# Fitting a minibinder to the strand edge of YjhB

Let's begin with an arginine. It stood on a strand of our target, the NUDIX-family ADP-ribose pyrophosphatase YjhB, with acidic side chains from a 66-residue minibinder gathered around it. Every structure and binding effect here came from a prediction model, so take them as plausible guesses and not as measurements.

The target: MGPAPQHHFGVYARIRDADRILLIHKTRGPYTGLLDLPGGSPEPGESWSDTLERELQEELGLHLATVGHFKPFALHVRTTSTGAPINFHHRGVFLDLPRPPTAPSTLVSPDTAGWQWFDTSTDDKTHLSPVVQAVLAL

The starting binder: DKTKRIKIIFYSMSGGKRTPLPATFSFKENTREDLEKIWDIVERQFMEGSSENTAVVFDIEEEEDE

Computed backbone of the complex, before any changes:
Amino acid sequence: MGPAPQHHFGVYARIRDADRILLIHKTRGPYTGLLDLPGGSPEPGESWSDTLERELQEELGLHLATVGHFKPFALHVRTTSTGAPINFHHRGVFLDLPRPPTAPSTLVSPDTAGWQWFDTSTDDKTHLSPVVQAVLAL
Amino acid sequence: DKTKRIKIIFYSMSGGKRTPLPATFSFKENTREDLEKIWDIVERQFMEGSSENTAVVFDIEEEEDE
């Protein structure tokens, strides 16, 4: 009998500047220590746009209009970033957004220890979350 | 009248390897309910029974009949 199933739904942004995407450093959860998309789970009563606008402000200090079509994904993660077994069903949607007009802030939340631009053409992909790895395949 | 097609890319992640399993589903313009049905199908068809991390990512493309 393996670990009990865990389910999570989140709303994320793929913020692009040429071949770079803006990623956050995860400090909690099954993706701890990896680079992940900014975003998070809806609060009661939020649309996906509401969620994403709130999360971008909280994680990055960005105020971006969230216009466009959310694209779905589904993951089944069986091993955490630290090698522990898990039975994690991570569903979500992501929205492609353009380069923000201002740089992200240095704000830090309990779930992240900062941000970086990640160059999809040259940077080392071994520390990307399963979410980022799946989204880059598009 | 329009049919939207979702391009599905399924990955088995083991030791950094990815195995794409292309699939195309067609459905009318979406609701969250439609996405939940697709996610359930994808989990049953492509993710059950695997001992490794799996991922499916969708892209939504409009497809005209013709």
């Amino acid at each position: 009998m393996g670990p009990a199933p865990q389910h999570h739904f989140g709303v994320y942004a793929r913020i692009r500047d040429a071949d770079r995407i803006l990623l956050i450093h995860k400090t909690r959860g099954p993706y701890t220590g990896l680079l992940d998309l900014p975003g998070g789970s809806p609060e009661p009563g939020e649309s996906w746009s509401d969620t994403l606008e709130r999360e971008l402000q909280e994680e990055l200090g960005l105020h971006l209009a969230t216009v466009g079509h959310f694209k779905p994904f589904a993951l089944h993660v069986r091993t955490t970033s630290t090698g522990a077994p898990i039975n994690f069903h991570h569903r979500g949607v992501f929205l492609d957004l353009p380069r923000p007009p201002t740089a992200p802030s240095t704000l830090v939340s309990p779930d992240t220890a900062g941000w970086q631009w990640f160059d999809t053409s040259t940077d080392d992909k071994t520390h990307l979350s399963p979410v980022v790895q799946a989204v880059l395949a598009l | 009248d329009k049919t939207k097609r979702i391009k599905i890319i399924f990955y088995s992640m083991s030791g950094g390897k990815r195995t794409p399993l292309p699939a195309t589903f067609s459905f009318k313009e979406n609701t969250r309910e439609d996405l939940e049905k697709i996610w359930d199908i994808v989990e049953r068809q492509f993710m059950e029974g695997s001992s490794e991390n799996t991922a499916v990512v969708f892209d939504i493309e409009e497809e005209e009949d013709e």

That arginine was target R91, and it formed salt bridges with E36, D40 and E43 on the binder's helix. Alongside, the binder's fourth strand paired with the backbone of target A74 and H76. From here on, residues belong to the binder unless I assign them to the target, and the baseline means the best design so far.

## E43Y/S51A/E52D

Versus the starting baseline, the E43Y/S51A/E52D mutant was predicted to be an equally good binder. Position 43 traded its salt bridge to target R91 for aromatic packing on target H76 and H89, perhaps an even exchange. The two loop edits left contacts unchanged, and the baseline stayed.

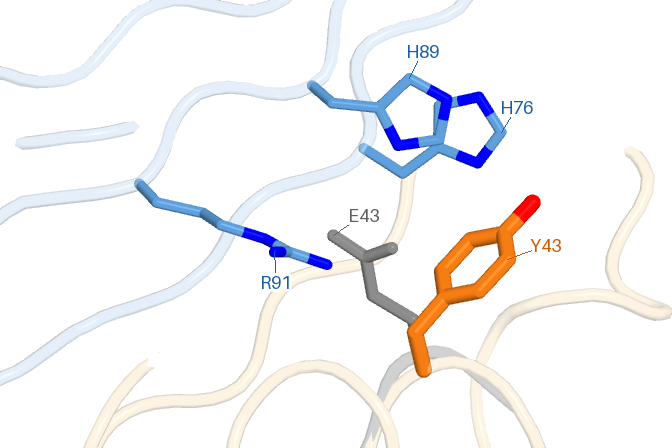
E43Y beside target H76, H89 and R91, with the old side chain gray, the new one orange and target residues blue. The close-ups each come from a single predicted structure, whose polar contacts are dashed; only those that persist from model to model count as bonds in the text.

## F58I/D59Q

In the predictions, F58I/D59Q appeared neutral and was not kept. On the fourth strand, I58 lost the ring's contact with target F73, but still packed against target P72 and added a backbone hydrogen bond there. Position 59 only grazed target L138 either way.

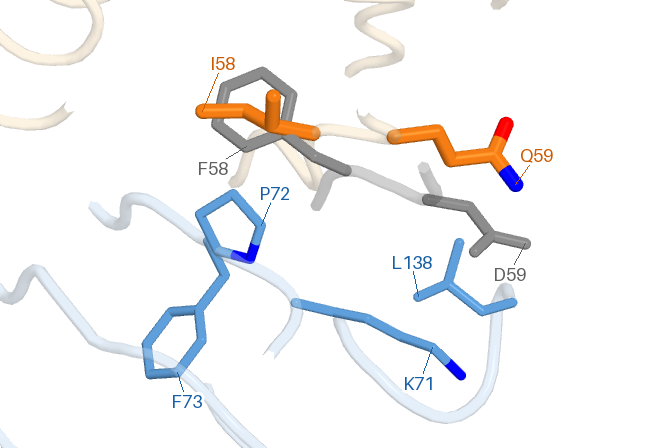
F58I/D59Q with target P72, F73 and L138.

## M13F/E48D

With M13F/E48D, the design ended up binding better in the model and became the baseline. In a loop, M13 had only brushed target Q133, whereas F13 rested against target P130 and Q133. The broad ring may have helped, though it arrived with D48, another loop residue, which came within faint reach of target H76 and R78.

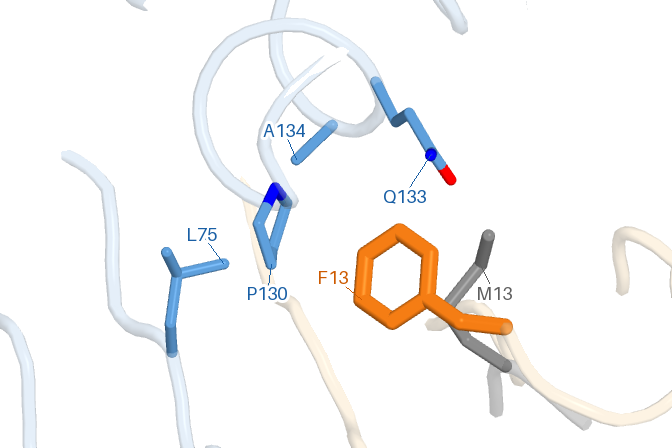
M13F with target L75, P130, Q133 and A134.

## I8A/E52G

Against that baseline, I8A/E52G was predicted to be a far stronger binder, and both edits were carried forward. Position 8, on the first strand, made no lasting target contact either way, and G52 kept the backbone hydrogen bond to target R78. Elsewhere, K4 reached target H69 and I6 met target P72. Smaller side chains may have let the fold settle differently.

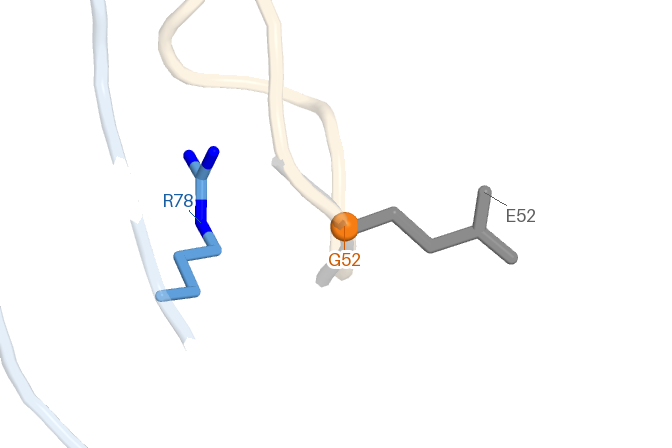
E52G beside target R78.

## Y11W/E43P/M47I

Y11W/E43P/M47I appeared to compromise predicted binding severely and was dropped. Previously, Y11 on the first strand had lain against target Q133, A134 and A137, E43 had bonded to target H89 and R91, and M47 had covered target L75 and H76. The mutant could not be placed reliably. Helix-breaking proline was one plausible cause.

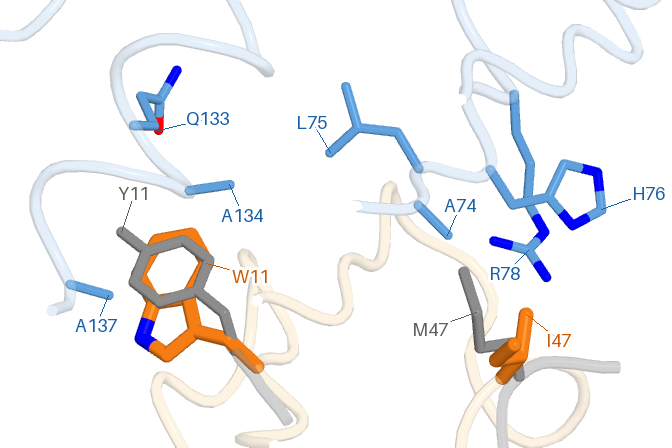
M47I and Y11W with target L75, H76, Q133 and A134.

## Y11F/S51Y

As for Y11F/S51Y, the design ended up with weaker computed binding and was set aside. Without the hydroxyl, F11 held target A134 and A137 but lost target Q133, while Y51 gave up a glancing contact with target R78. K4 and I6 also let go as F13 and R18 found new contacts, so a wider shift may have been responsible.

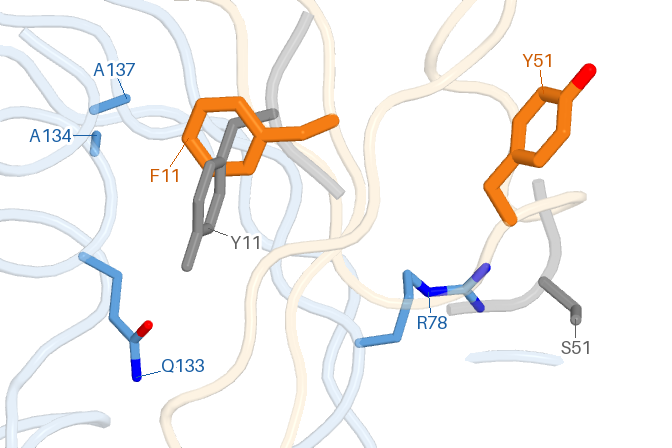
Y11F/S51Y with target R78, Q133, A134 and A137.

## E36N/T54S/D59E

The E36N/T54S/D59E mutant was predicted to bind more strongly than the baseline, and replaced it. Yet N36 lost the salt bridge to target R91, and E59 lost one that D59 had by then made with target K71. S54 kept its backbone pairing with target H76 but dropped a hydrogen bond to target R78. Although I60 reached target H69, the contacts did not readily explain the gain.

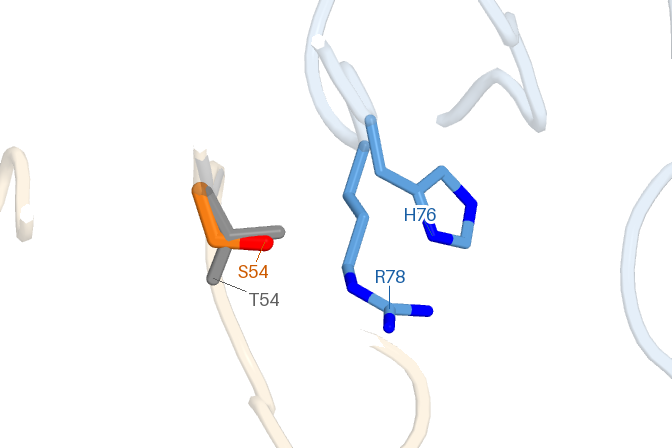
T54S with target H76 and R78.

## L35Y/F58E

In the model, L35Y/F58E appeared to weaken binding greatly and was discarded. On the helix, Y35 retained target W48 and P72, adding target V93 and a hydrogen bond to the backbone of target F70. E58, however, lost target F73 and put a charge against nonpolar target P72. That mismatch, or crowding by the tyrosine, may have outweighed the additions.

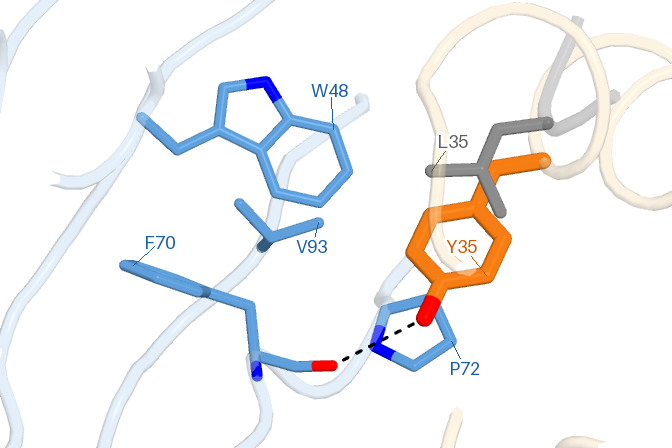
L35Y with target W48, F70, P72 and V93.

## K7D/M47L/V57P

With K7D/M47L/V57P, predicted binding ended up far worse, so the baseline stood. No trustworthy arrangement of the complex emerged. K7 had made no steady contact, but M47 had spanned target A74 to H76, and V57 had nestled against target A134 and L138. Proline lacks a backbone NH and may have distorted the pairing strand.

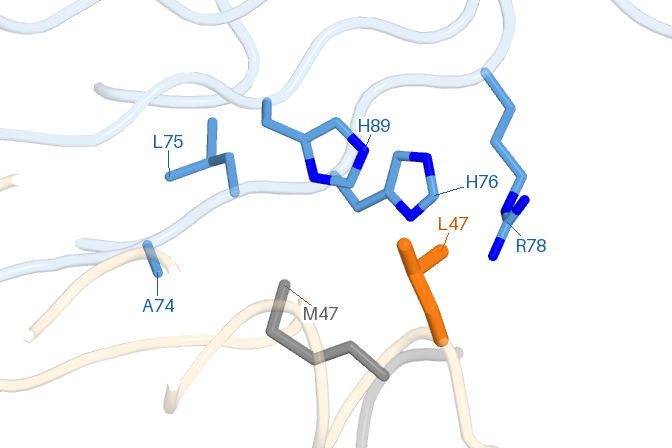
M47L, laid onto the earlier design's pose, with target A74, L75, H76 and R78.

## S51P/A55G/V57P

Versus the baseline, S51P/A55G/V57P was predicted to be much the weaker binder and was dropped. It too could not be positioned with confidence. Beyond stiffening the loop near target R78, the edits removed the methyl group that met target L75 and repeated V57P, again suggesting a disrupted fourth strand.

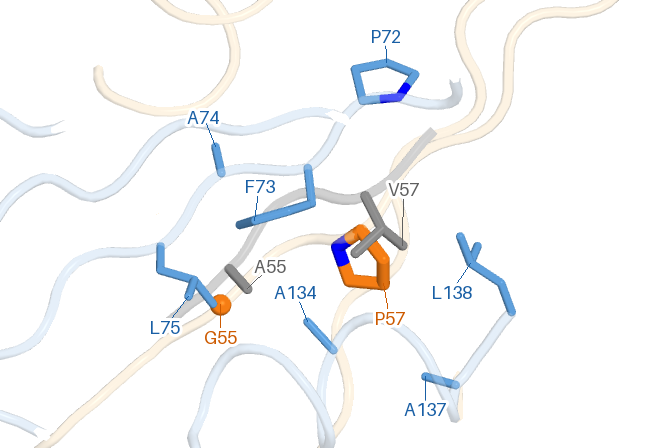
V57P and A55G with target A74, L75, A134 and L138.

## N30F/W39F

N30F/W39F appeared to cut modelled binding sharply and was not kept. W39 had reached from the helix to target F9 and G92 and hydrogen-bonded to the backbone of target F73. Phenylalanine, smaller and lacking the ring NH, packed nearby but did none of this. Loop residue F30 likewise lost a hydrogen bond to the backbone of target W48, so either edit could have mattered.

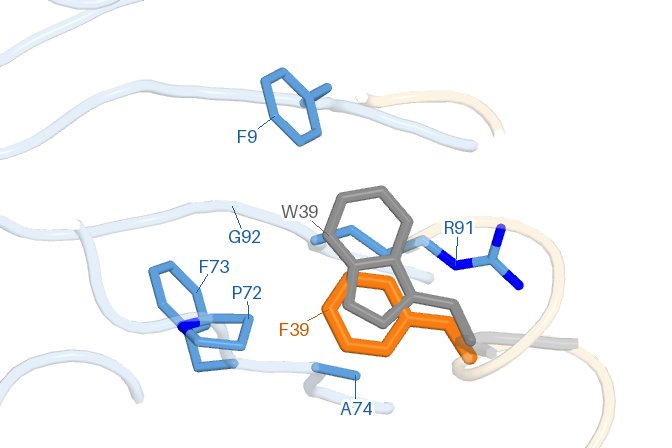
W39F with target F9, F73, R91 and G92.

## D48E/A55V

As for D48E/A55V, the design ended up binding far worse in the prediction, leaving the baseline in place. E48 lost only a faint contact with target R78. V55 kept target L75 and added target A134, but Y11 lost target Q133 and A134, and F13 lost target P130. The branched valine may have pushed those rings away.

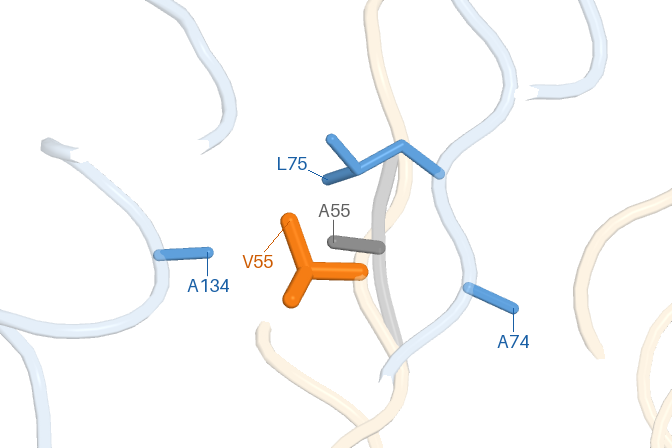
A55V with target A74, L75 and A134.

## F13Y/F58Y

Compared with the baseline, F13Y/F58Y was computed to be a far weaker binder and was discarded. Each ring gained a hydroxyl. Y13 lost target P130, while Y58 kept its packing and added a backbone hydrogen bond to target P72. I6, Y11 and F27 also lost contacts, suggesting that at least one hydroxyl fitted poorly.

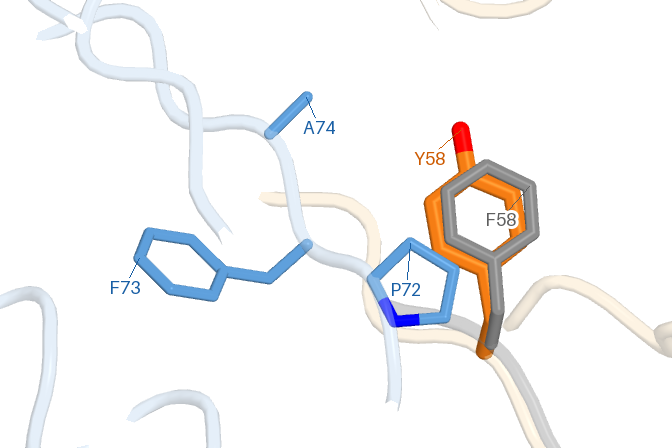
F58Y with target P72, F73 and A74.

## F13L/R18V

In the predictions, F13L/R18V appeared to damage binding badly and was dropped. L13 left target P130 and only skimmed target Q133 and A134, while V18, on the second strand, scarcely reached target A137, where arginine had packed. Both replacements may have been too short to cover this target helix.

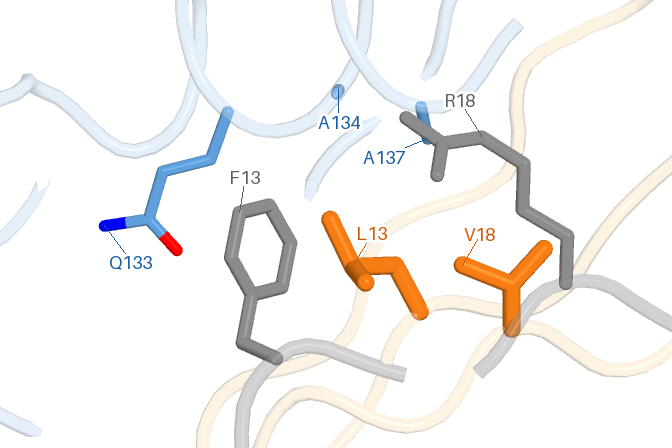
F13L/R18V with target Q133, A134 and A137, the old binder laid onto the new pose.

## F27R/V56A

With F27R/V56A, computed binding ended up far worse, and the baseline remained. F27, on the third strand, had packed against target W48 and P72, whereas charged R27 found no stable target contact. A56 still paired with target A74, though alanine favors strands less than valine does. Lost hydrophobic packing was a likely contributor.

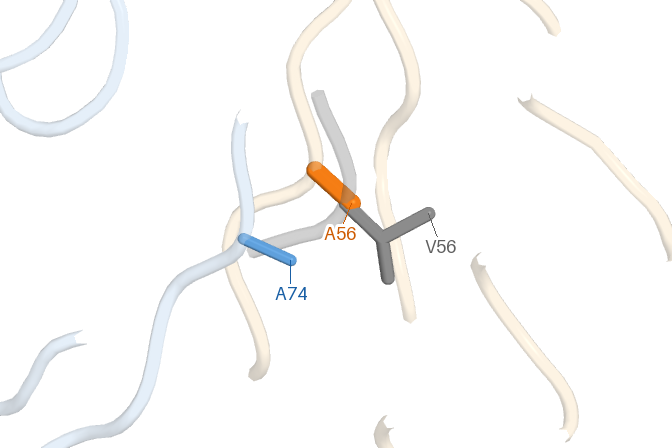
V56A beside target A74.

## S14D/M47L/A55G

Against the baseline, S14D/M47L/A55G was predicted to bind far more weakly and was set aside. Loop position 14 stayed off the target, and L47 preserved methionine's contacts. G55 lost most of its hold on target L75, and K4, I6 and F27 lost packing too. Flexible glycine may have loosened the strand.

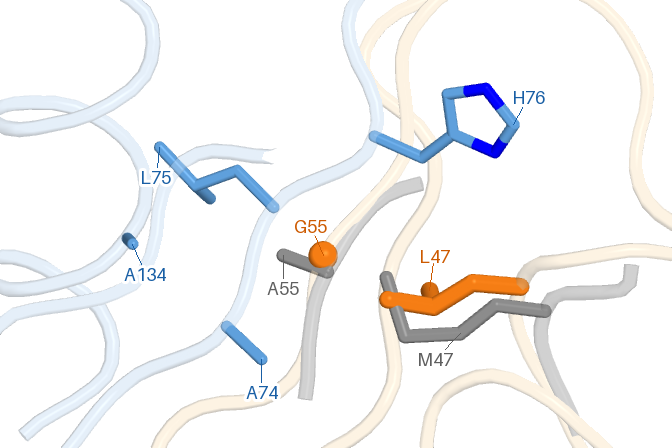
M47L and A55G with target A74, L75, H76 and A134.

## K4Q/Y11H

K4Q/Y11H appeared neutral in the model and was not carried forward. On the first strand, Q4 stayed against target H69 and added a hydrogen bond, while the smaller H11 ring kept target A134 but lost target Q133. The gain and loss may have balanced.

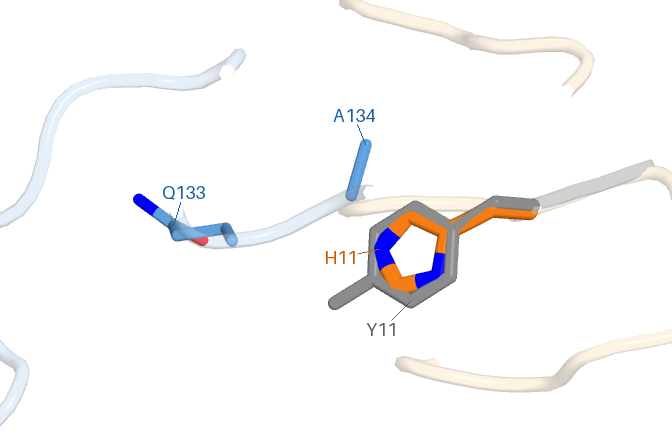
Y11H with target Q133 and A134.

## I8A/M13F/E36N/E48D/E52G/T54S/D59E

The best design combined these seven edits and was predicted to bind far better than the start, with a confidently modelled interface.

Its sequence: DKTKRIKAIFYSFSGGKRTPLPATFSFKENTREDLNKIWDIVERQFMDGSSGNSAVVFEIEEEEDE

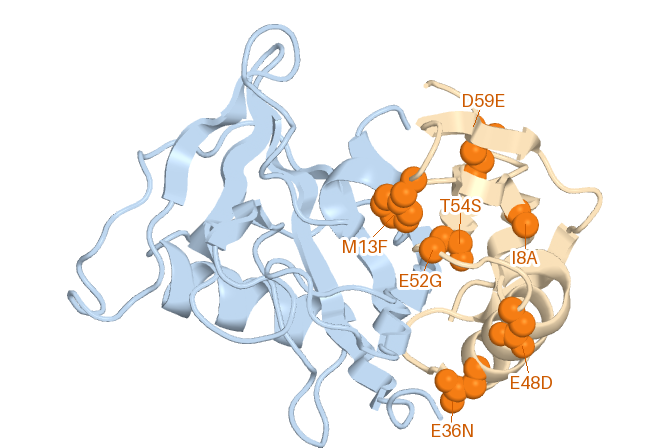
The whole final complex, with the target pale blue, the binder pale orange and side chains that differ from the start as orange spheres.

So what did this target want? The predictions favored an intact strand, with S54 and V56 pairing to target H76 and A74, a small alanine at 55, and nonpolar side chains at 57 and 58. On the helix, they favored tryptophan at 39, while D40 and E43 faced target R91 and M47 covered target A74 to H76. Not every salt bridge was needed. F27 and L35 supplied hydrophobic cover for target W48 and P72, and a ring at 11 with phenylalanine at 13 suited the target helix from P130 to A134. The largest predicted gain came with small residues at 8 and 52 together.

Because edits came in groups, the warnings remain inferences. The predictions favored avoiding proline in the helix or pairing strand, glycine or valine at 55, charge at 27 or 58, a smaller ring at 39, and leucine or tyrosine at 13.